# Reading an antibody interface with Tdi1, one substitution at a time

The target is the T6SS immunity protein Tdi1 C-terminal domain-containing protein from *Sandaracinus amylolyticus*.

Target sequence: MSFRAYFARVTVSSDEILKDWRWLVGPSREVWRVTTWGDAMLRDRDGSIDLLDLSEGVLLRIGGSEADVERALERVEVQDEWLRASLVDRQARLGMRPGVDECLAYRVPPIFGAGFGPENVEVRPIVPHFAFTGQLMQQVKALPAGTQIARLTVDGNDPGTQAPKRPWWRFW

Starting antibody Fv, with heavy (HC) and light (LC) chains each numbered sequentially: VH: QVQLQQSGPELVRPGVSVKISCKGSGYLSNLLYAHWVKQSHAESLEWIGVIKASFNSINYNQKFKDKATMTVDISSSTAYLELARLTSEDSAIYYCARIIRFTGGLAYWGQGTLVTVSS VL: DIVMTQTPKFLLVSAGDKVTITCKASQSVGYDVTWYQQKPGQSPKLLIYYTDIRSAGVPDRFTGSGYGTDFTFTISTVQAEDLAVYFCQQYYNGSITFGGGTKVEIK

The two are predicted to dock like this:
């Protein structure tokens, strides 16, 4: 299967997607691709590409250009690492196929102690999902080492997401 | 693909310390999660702990909290495991393992460092 | 502390046989089980994560299943190259614990 099946169809702007991630990605990066798994590949001014991992709140350099990244994505192991292709395929077999401006997302963020398995995954709109996770990760990264996360508050939709009392750092 | 390169074998006397290094290259040069695992024999894997550089946190297996010290040097993409006050029970292969993105398992492993403690 | 009890400890099989390995967790770990293969002289290799997701490049003969406390790893048609020690691992509750390993030999 072409790796392009693992990119979301996006009509919303980079600024809408990244407004709550600028603390990590800076002012100059723009969205090149949103992945079906609800991550993003960002282009910097020099043409380099970074992967924004929403669930870990990290930015990973994956190539010097879009062409370099696409060449790497011809390999199945890279599709799995960068696009979560095996997980996307599993969710699709369970009937979870995101539409336009939608992605897969964790129902309860793993940092609140929920599992990482397919039962904790649903379809969500890209913009609210990126906004929520960006605010959440900004708060998490500001916490002292060893902090147990019981509850964090973010702007907008936090519609009853409550963590079990376990520290995210103690699991990974 | 890139690899995790560990320091070479150590033959040491009881009571001394040893410090093992693990260097990542390529996209593994991003030092996000560094795990250490002890293998005393072919059917024994024990998790020593994790240092999460991106979250400035360290979590030790309680069994190893007085034996092991994990550190990182982000600029060189190198993780370290120091083992103190060595005894013959510390003789083992020590692996570093890293993840770039959490997948529920340890995806990238170093080649292992044999530590032999002899009297 | 979550204990992973892995059985059997040893299997001697013929090529083409089905291999079944089980892990029992001392408390529920949901789907948070991973399986590793370690061939002689090599580092462990991740085969299966989230109970049943094969890592990229892992052959279809390797499968996993389970939920909660009972987990199964299967090699449907074992090959000579599958000679290894196999480990389960849980990652549920802030720590990693491994099963005791299963040595698979091919006669």

Every structure and outcome here comes from computational prediction, with no laboratory measurement behind it.

## Around LC CDR2 and the HC loops

Q: Imagine a variant that differs from the starting design, our baseline, only by LC Ser55 to Ala. How would its affinity compare?

A: Predicted affinity is roughly unchanged, so the baseline stays. Neither side chain keeps a steady contact with the target, which suggests that the serine hydroxyl in this CDR2 position is dispensable.

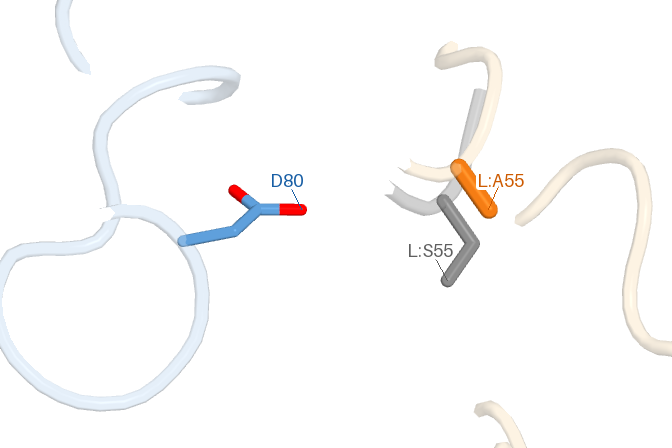
LC Ser55 to Ala near target Asp80, with the old side chain in gray, the new one in orange and target residues in blue. Dashes in these pictures mark polar contacts in a single prediction; the discussion ignores those that don't recur across predictions.

Q: Is LC Tyr49 to His, in the framework beside CDR2, likely to strengthen binding?

A: No, it is predicted to weaken it. Tyrosine hydrogen-bonds to the target's Asp80, whereas the histidine variant has no reliable pose. The shorter side chain may be unable to reach that carboxylate.

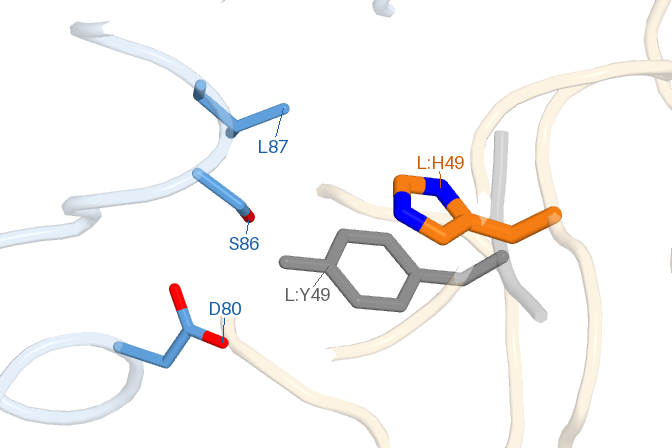
LC Tyr49 to His, with target Asp80, Ser86 and Leu87.

Q: Would you call HC Lys52 to Leu, in CDR2, better, worse or a tie?

A: Worse, by prediction. Lysine only grazes the target's tail, from Trp169 to Trp172, yet with leucine the complex cannot be placed confidently. Such faint contacts do not explain the loss.

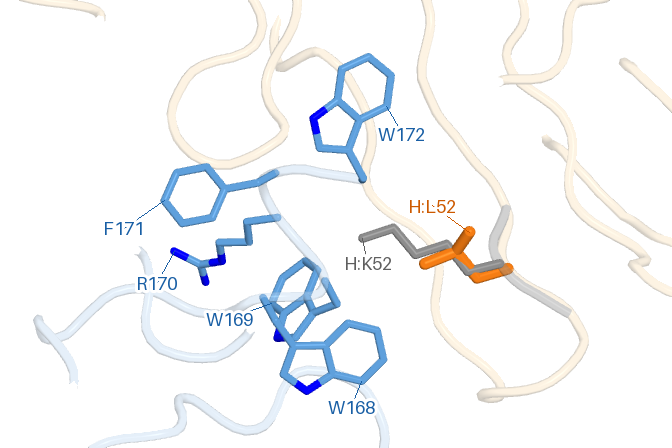
HC Lys52 to Leu, overlaid on the earlier design's pose, with target Trp168 through Trp172.

Q: Does binding get worse or better with HC Ile100 to Leu, in CDR3?

A: Most likely neither, according to the prediction. Isoleucine just brushes the target's Glu81, while leucine rests against Asp80 and Glu81. Elsewhere, LC Tyr50 gains a hydrogen bond to target Glu119 but leaves Leu87. The gains and losses appear to cancel, and isoleucine stays.

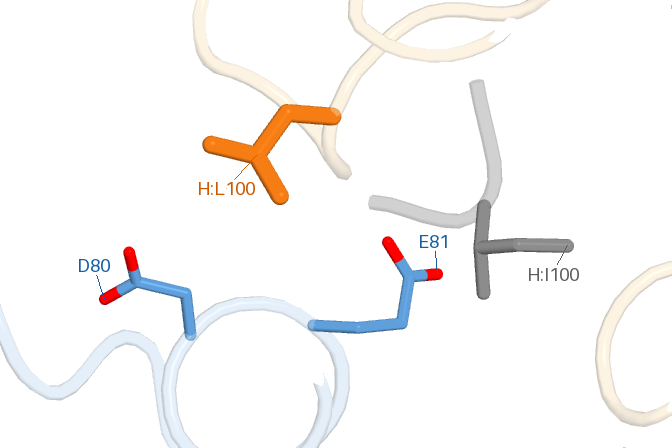
HC Ile100 to Leu, with the old binder overlaid on the new pose beside target Asp80 and Glu81.

Q: Picture the baseline with LC Ile53 to Lys, in CDR2. What happens to affinity?

A: Predicted affinity is far lower. Isoleucine lies against the target's Arg90, and the lysine variant yields no trustworthy pose. A plausible reason is that a nonpolar neighbor of arginine has become a positive charge that repels it.

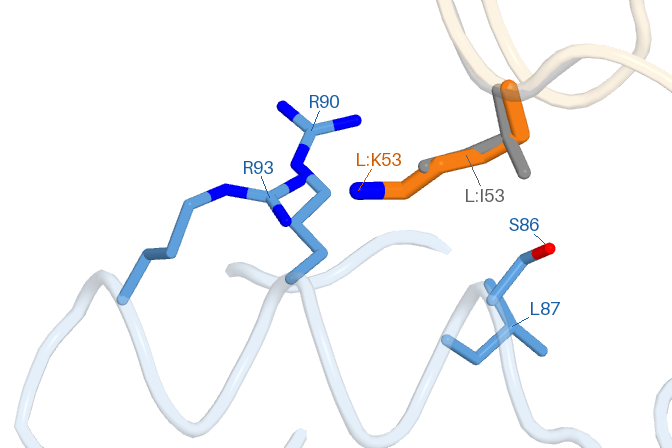
LC Ile53 to Lys, overlaid on the earlier design's pose, with target Ser86, Leu87, Arg90 and Arg93.

Q: Is LC Ile53 to Val likely to strengthen binding?

A: No, it is predicted to be neutral. The pose shifts, and valine touches the target's Ser86 and Leu87 as well as Arg90. Together, the substitutions here suggest that this helical patch accepts a branched, nonpolar side chain of either size. The baseline keeps isoleucine.

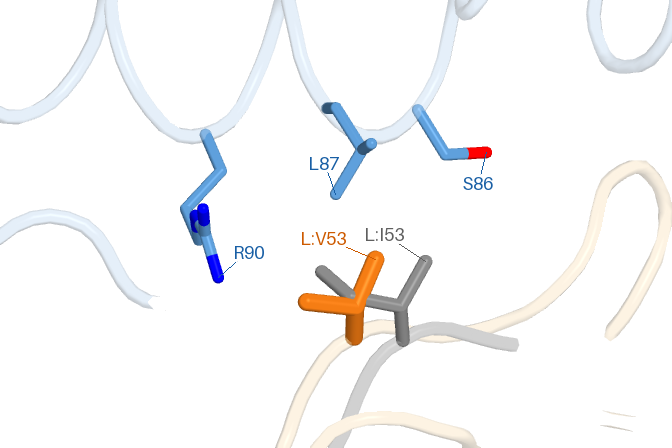
LC Ile53 to Val, with target Ser86, Leu87 and Arg90.

## HC CDR3 and its neighboring loops

Q: Better, worse or a tie: where does HC Leu106 to Ile fall?

A: It is a predicted tie. Neither isomer has a lasting target contact from this CDR3 position. LC Tyr50 trades packing on the target's Leu87 for a hydrogen bond to the Gly117 backbone, with no evident net benefit.

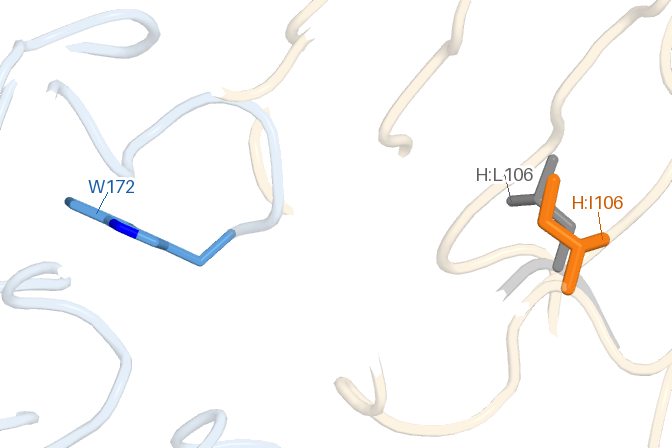
HC Leu106 to Ile, with target Trp172.

Q: Which way does binding move with HC Arg101 to Asn, also in CDR3?

A: It is predicted to get worse. Arginine forms salt bridges with the target's Asp39 and Asp53 and hydrogen-bonds to the backbone of Glu81 and Trp82, despite the like charge of Arg84 nearby. With asparagine, no dependable pose emerges. This acidic site probably needs the reach and positive charge that a short, neutral amide lacks.

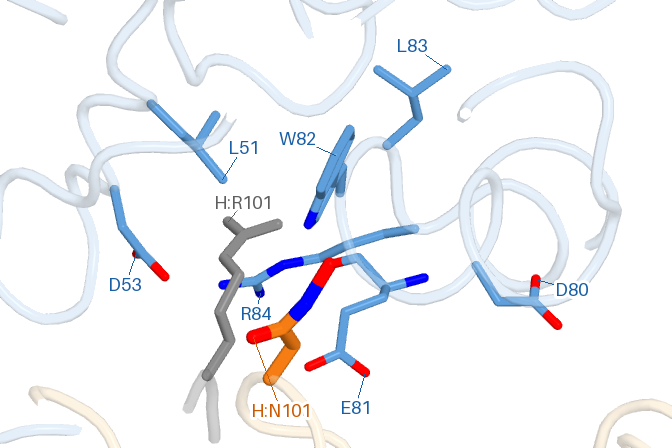
HC Arg101 to Asn, with target Leu51, Asp53 and Asp80 through Arg84.

Q: Suppose the only change is HC Ile58 to Pro, in CDR2. How does affinity compare?

A: Predicted affinity is lower. Neither residue steadily touches the target, but HC Ser54 loses its backbone hydrogen bond to target Lys141, and HC Tyr33 stops packing against target Glu56. Proline restricts the backbone and lacks an amide hydrogen, so it may distort the support for these contacts.

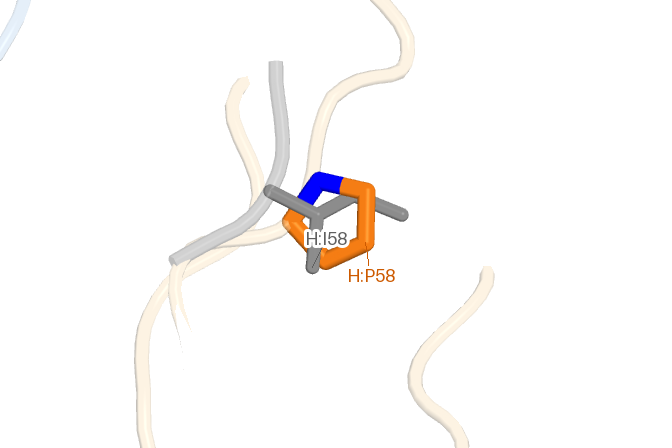
HC Ile58 to Pro, with the old binder overlaid on the new pose and no target residue close enough to draw.

## Around the target's tail and Glu56

Q: Should LC Tyr91 to Asp, in CDR3, strengthen binding?

A: No, the predicted effect is neutral. Tyrosine sits against the target's Trp172, and aspartate gives up that contact. As the pose shifts, HC Tyr27 meets target Val78 and LC Ala56 gains a backbone hydrogen bond to target Asp80. The aromatic contact seems replaceable, but the substitution is not kept.

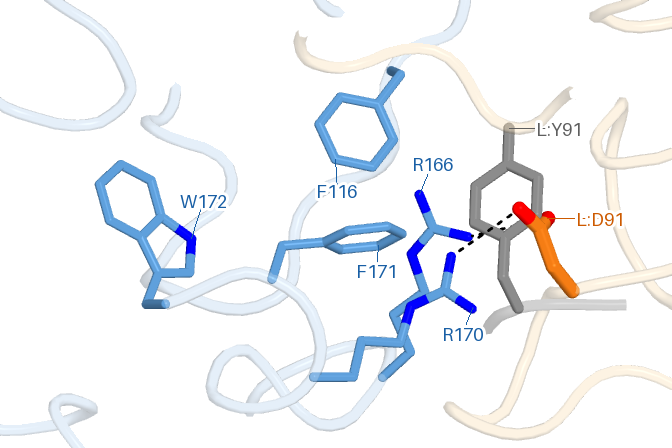
LC Tyr91 to Asp, with target Phe116, Arg166 and Arg170 through Trp172.

Q: Is HC Lys52 to Phe better, worse or a tie?

A: Worse, in the prediction. Lysine's glancing contact with the target's aromatic tail gives way to an uncertain pose. Since leucine also fares worse, lysine's charge or flexibility may matter, though the contacts cannot say how.

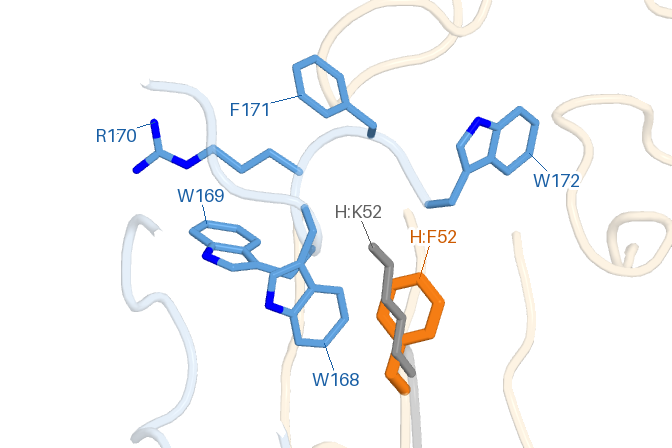
HC Lys52 to Phe, overlaid on the earlier design's pose, with target Trp168 through Trp172.

Q: Does binding get worse or better with HC Tyr33 to His, in CDR1?

A: Better, by prediction, and this variant becomes the baseline. Histidine keeps tyrosine's hydrogen bond and packing with the target's Glu56 but lets go of Trp172. In the shifted pose, HC Ser54 also hydrogen-bonds to Glu56, while HC Leu28 and HC Leu32 meet target Glu81 and Leu60, respectively. The smaller ring may let the heavy chain settle more favorably around the carboxylate.

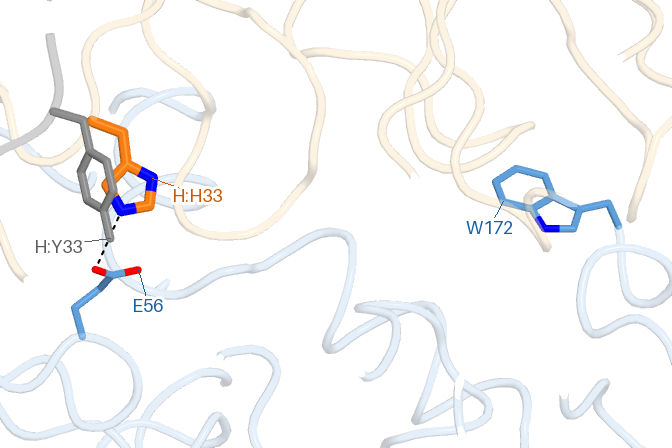
HC Tyr33 to His, with target Glu56 and Trp172.

## The CDR1 loops

Q: Imagine adding HC Leu28 to Gln to the baseline that now carries HC His33. How would affinity compare?

A: It is predicted to be comparable. Leucine lies against the target's Glu81 and Trp82, whereas the polar glutamine only skims Leu60. A few contacts elsewhere also lapse, and the contacts do not explain why this costs so little. Leucine stays.

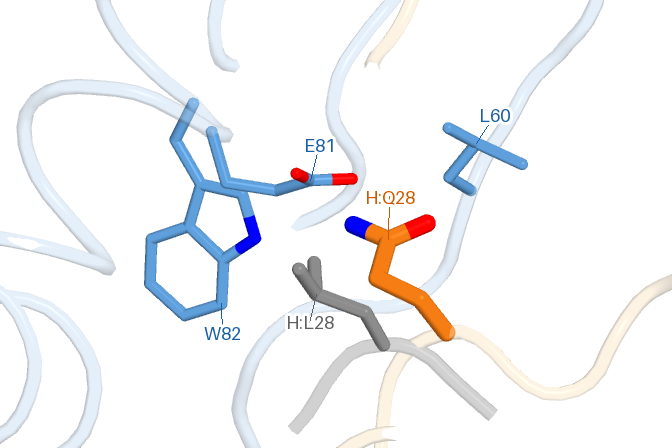
HC Leu28 to Gln, with target Leu60, Glu81 and Trp82.

Q: Is LC Tyr31 to Ala likely to strengthen binding?

A: No, it is expected to be neutral. In this baseline, tyrosine hardly reaches the target's Glu119, and alanine is similarly marginal beside Pro118 and Glu119. The ring apparently contributes little, and the baseline is unchanged.

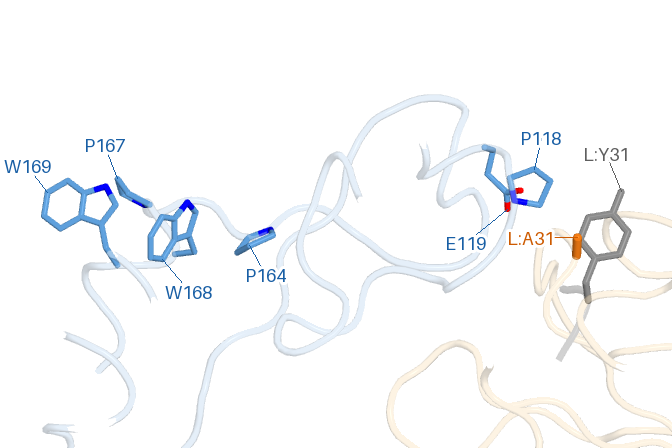
LC Tyr31 to Ala, with target Pro118, Glu119, Pro164 and Pro167 through Trp169.

## LC CDR3

Q: How would you label LC Asn93 to Ile: better, worse or a tie?

A: Worse, as computed. Asparagine hydrogen-bonds to the target's Arg151, which isoleucine's side chain cannot do. It lies against Gly113 and Arg166 instead, the pose shifts, and LC Tyr92 loses its hold on target Gly160. The new packing probably fails to repay the lost polar contacts.

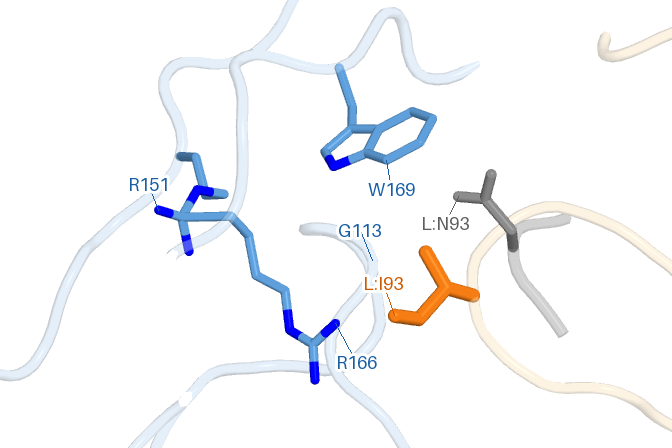
LC Asn93 to Ile, with target Gly113, Arg151, Arg166 and Trp169.

Q: Does binding get worse or better with LC Gly94 to Asn?

A: Far better, according to the prediction, and the substitution is kept. Glycine has no steady target contact, and asparagine only brushes the target's Gln148 and Ile149. The pose shifts, however: HC Tyr27 hydrogen-bonds to target Glu81, HC Ile100 meets Leu60 and HC Arg101 meets Leu51, while HC Phe102 leaves Ser55 and Glu56. Asparagine's own contacts are too slight to explain the gain. Replacing flexible glycine may favor a loop shape that seats the whole antibody differently.

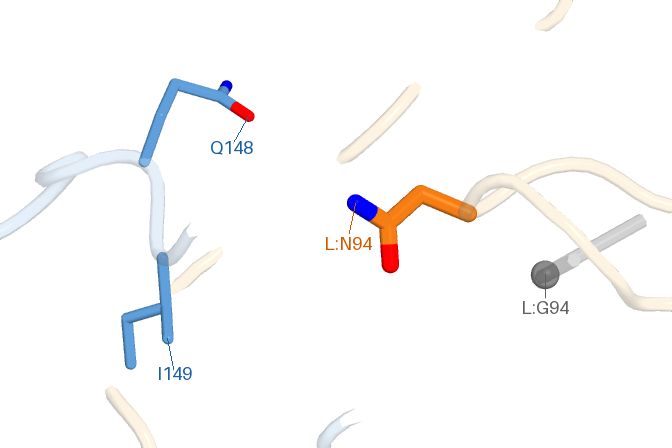
LC Gly94 to Asn, with target Gln148 and Ile149.

## What the target wants

The best design carries HC Tyr33 to His and LC Gly94 to Asn. It is predicted to bind far better than the starting design, with a confidently modelled interface.

Final sequence: VH: QVQLQQSGPELVRPGVSVKISCKGSGYLSNLLHAHWVKQSHAESLEWIGVIKASFNSINYNQKFKDKATMTVDISSSTAYLELARLTSEDSAIYYCARIIRFTGGLAYWGQGTLVTVSS VL: DIVMTQTPKFLLVSAGDKVTITCKASQSVGYDVTWYQQKPGQSPKLLIYYTDIRSAGVPDRFTGSGYGTDFTFTISTVQAEDLAVYFCQQYYNNSITFGGGTKVEIK

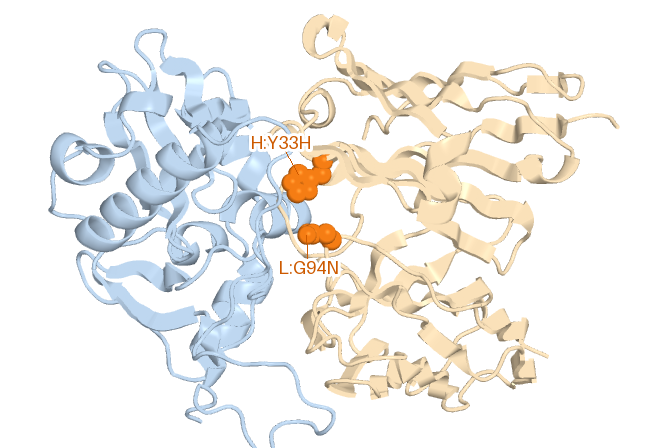
The whole final complex, with the target in pale blue, the binder in pale orange and side chains that differ from the start as orange spheres.

The predictions favor a long, positive side chain at HC 101, where arginine pairs with the target's Asp39 and Asp53. They also favor hydrogen-bonding partners for other acidic residues: HC His33 and HC Ser54 for target Glu56, and HC Tyr27 and HC Tyr108 for target Glu81. At LC 94, they strongly prefer asparagine to glycine, probably for its effect on the pose.

Nonpolar packing surrounds these polar contacts in the final model. HC Phe55 and HC Phe102 cover target Ile111 and nearby hydrophobic residues, HC Leu32 and HC Ile100 meet target Leu60, and LC Tyr50 lies along target Gly115 to Gly117. LC Asp32 adds a salt bridge to target Arg151. Of these positions, only HC 100 is varied, so the others' importance is inferred from structure alone.

The predictions favor isoleucine or valine at LC 53 and weigh heavily against lysine there, near target Arg90. They also disfavor asparagine at HC 101, leucine or phenylalanine at HC 52, proline at HC 58, histidine at LC 49 and isoleucine at LC 93. Several of these positions make little or no contact in the final model, so a residue's lack of contacts is no guarantee that it can be changed freely.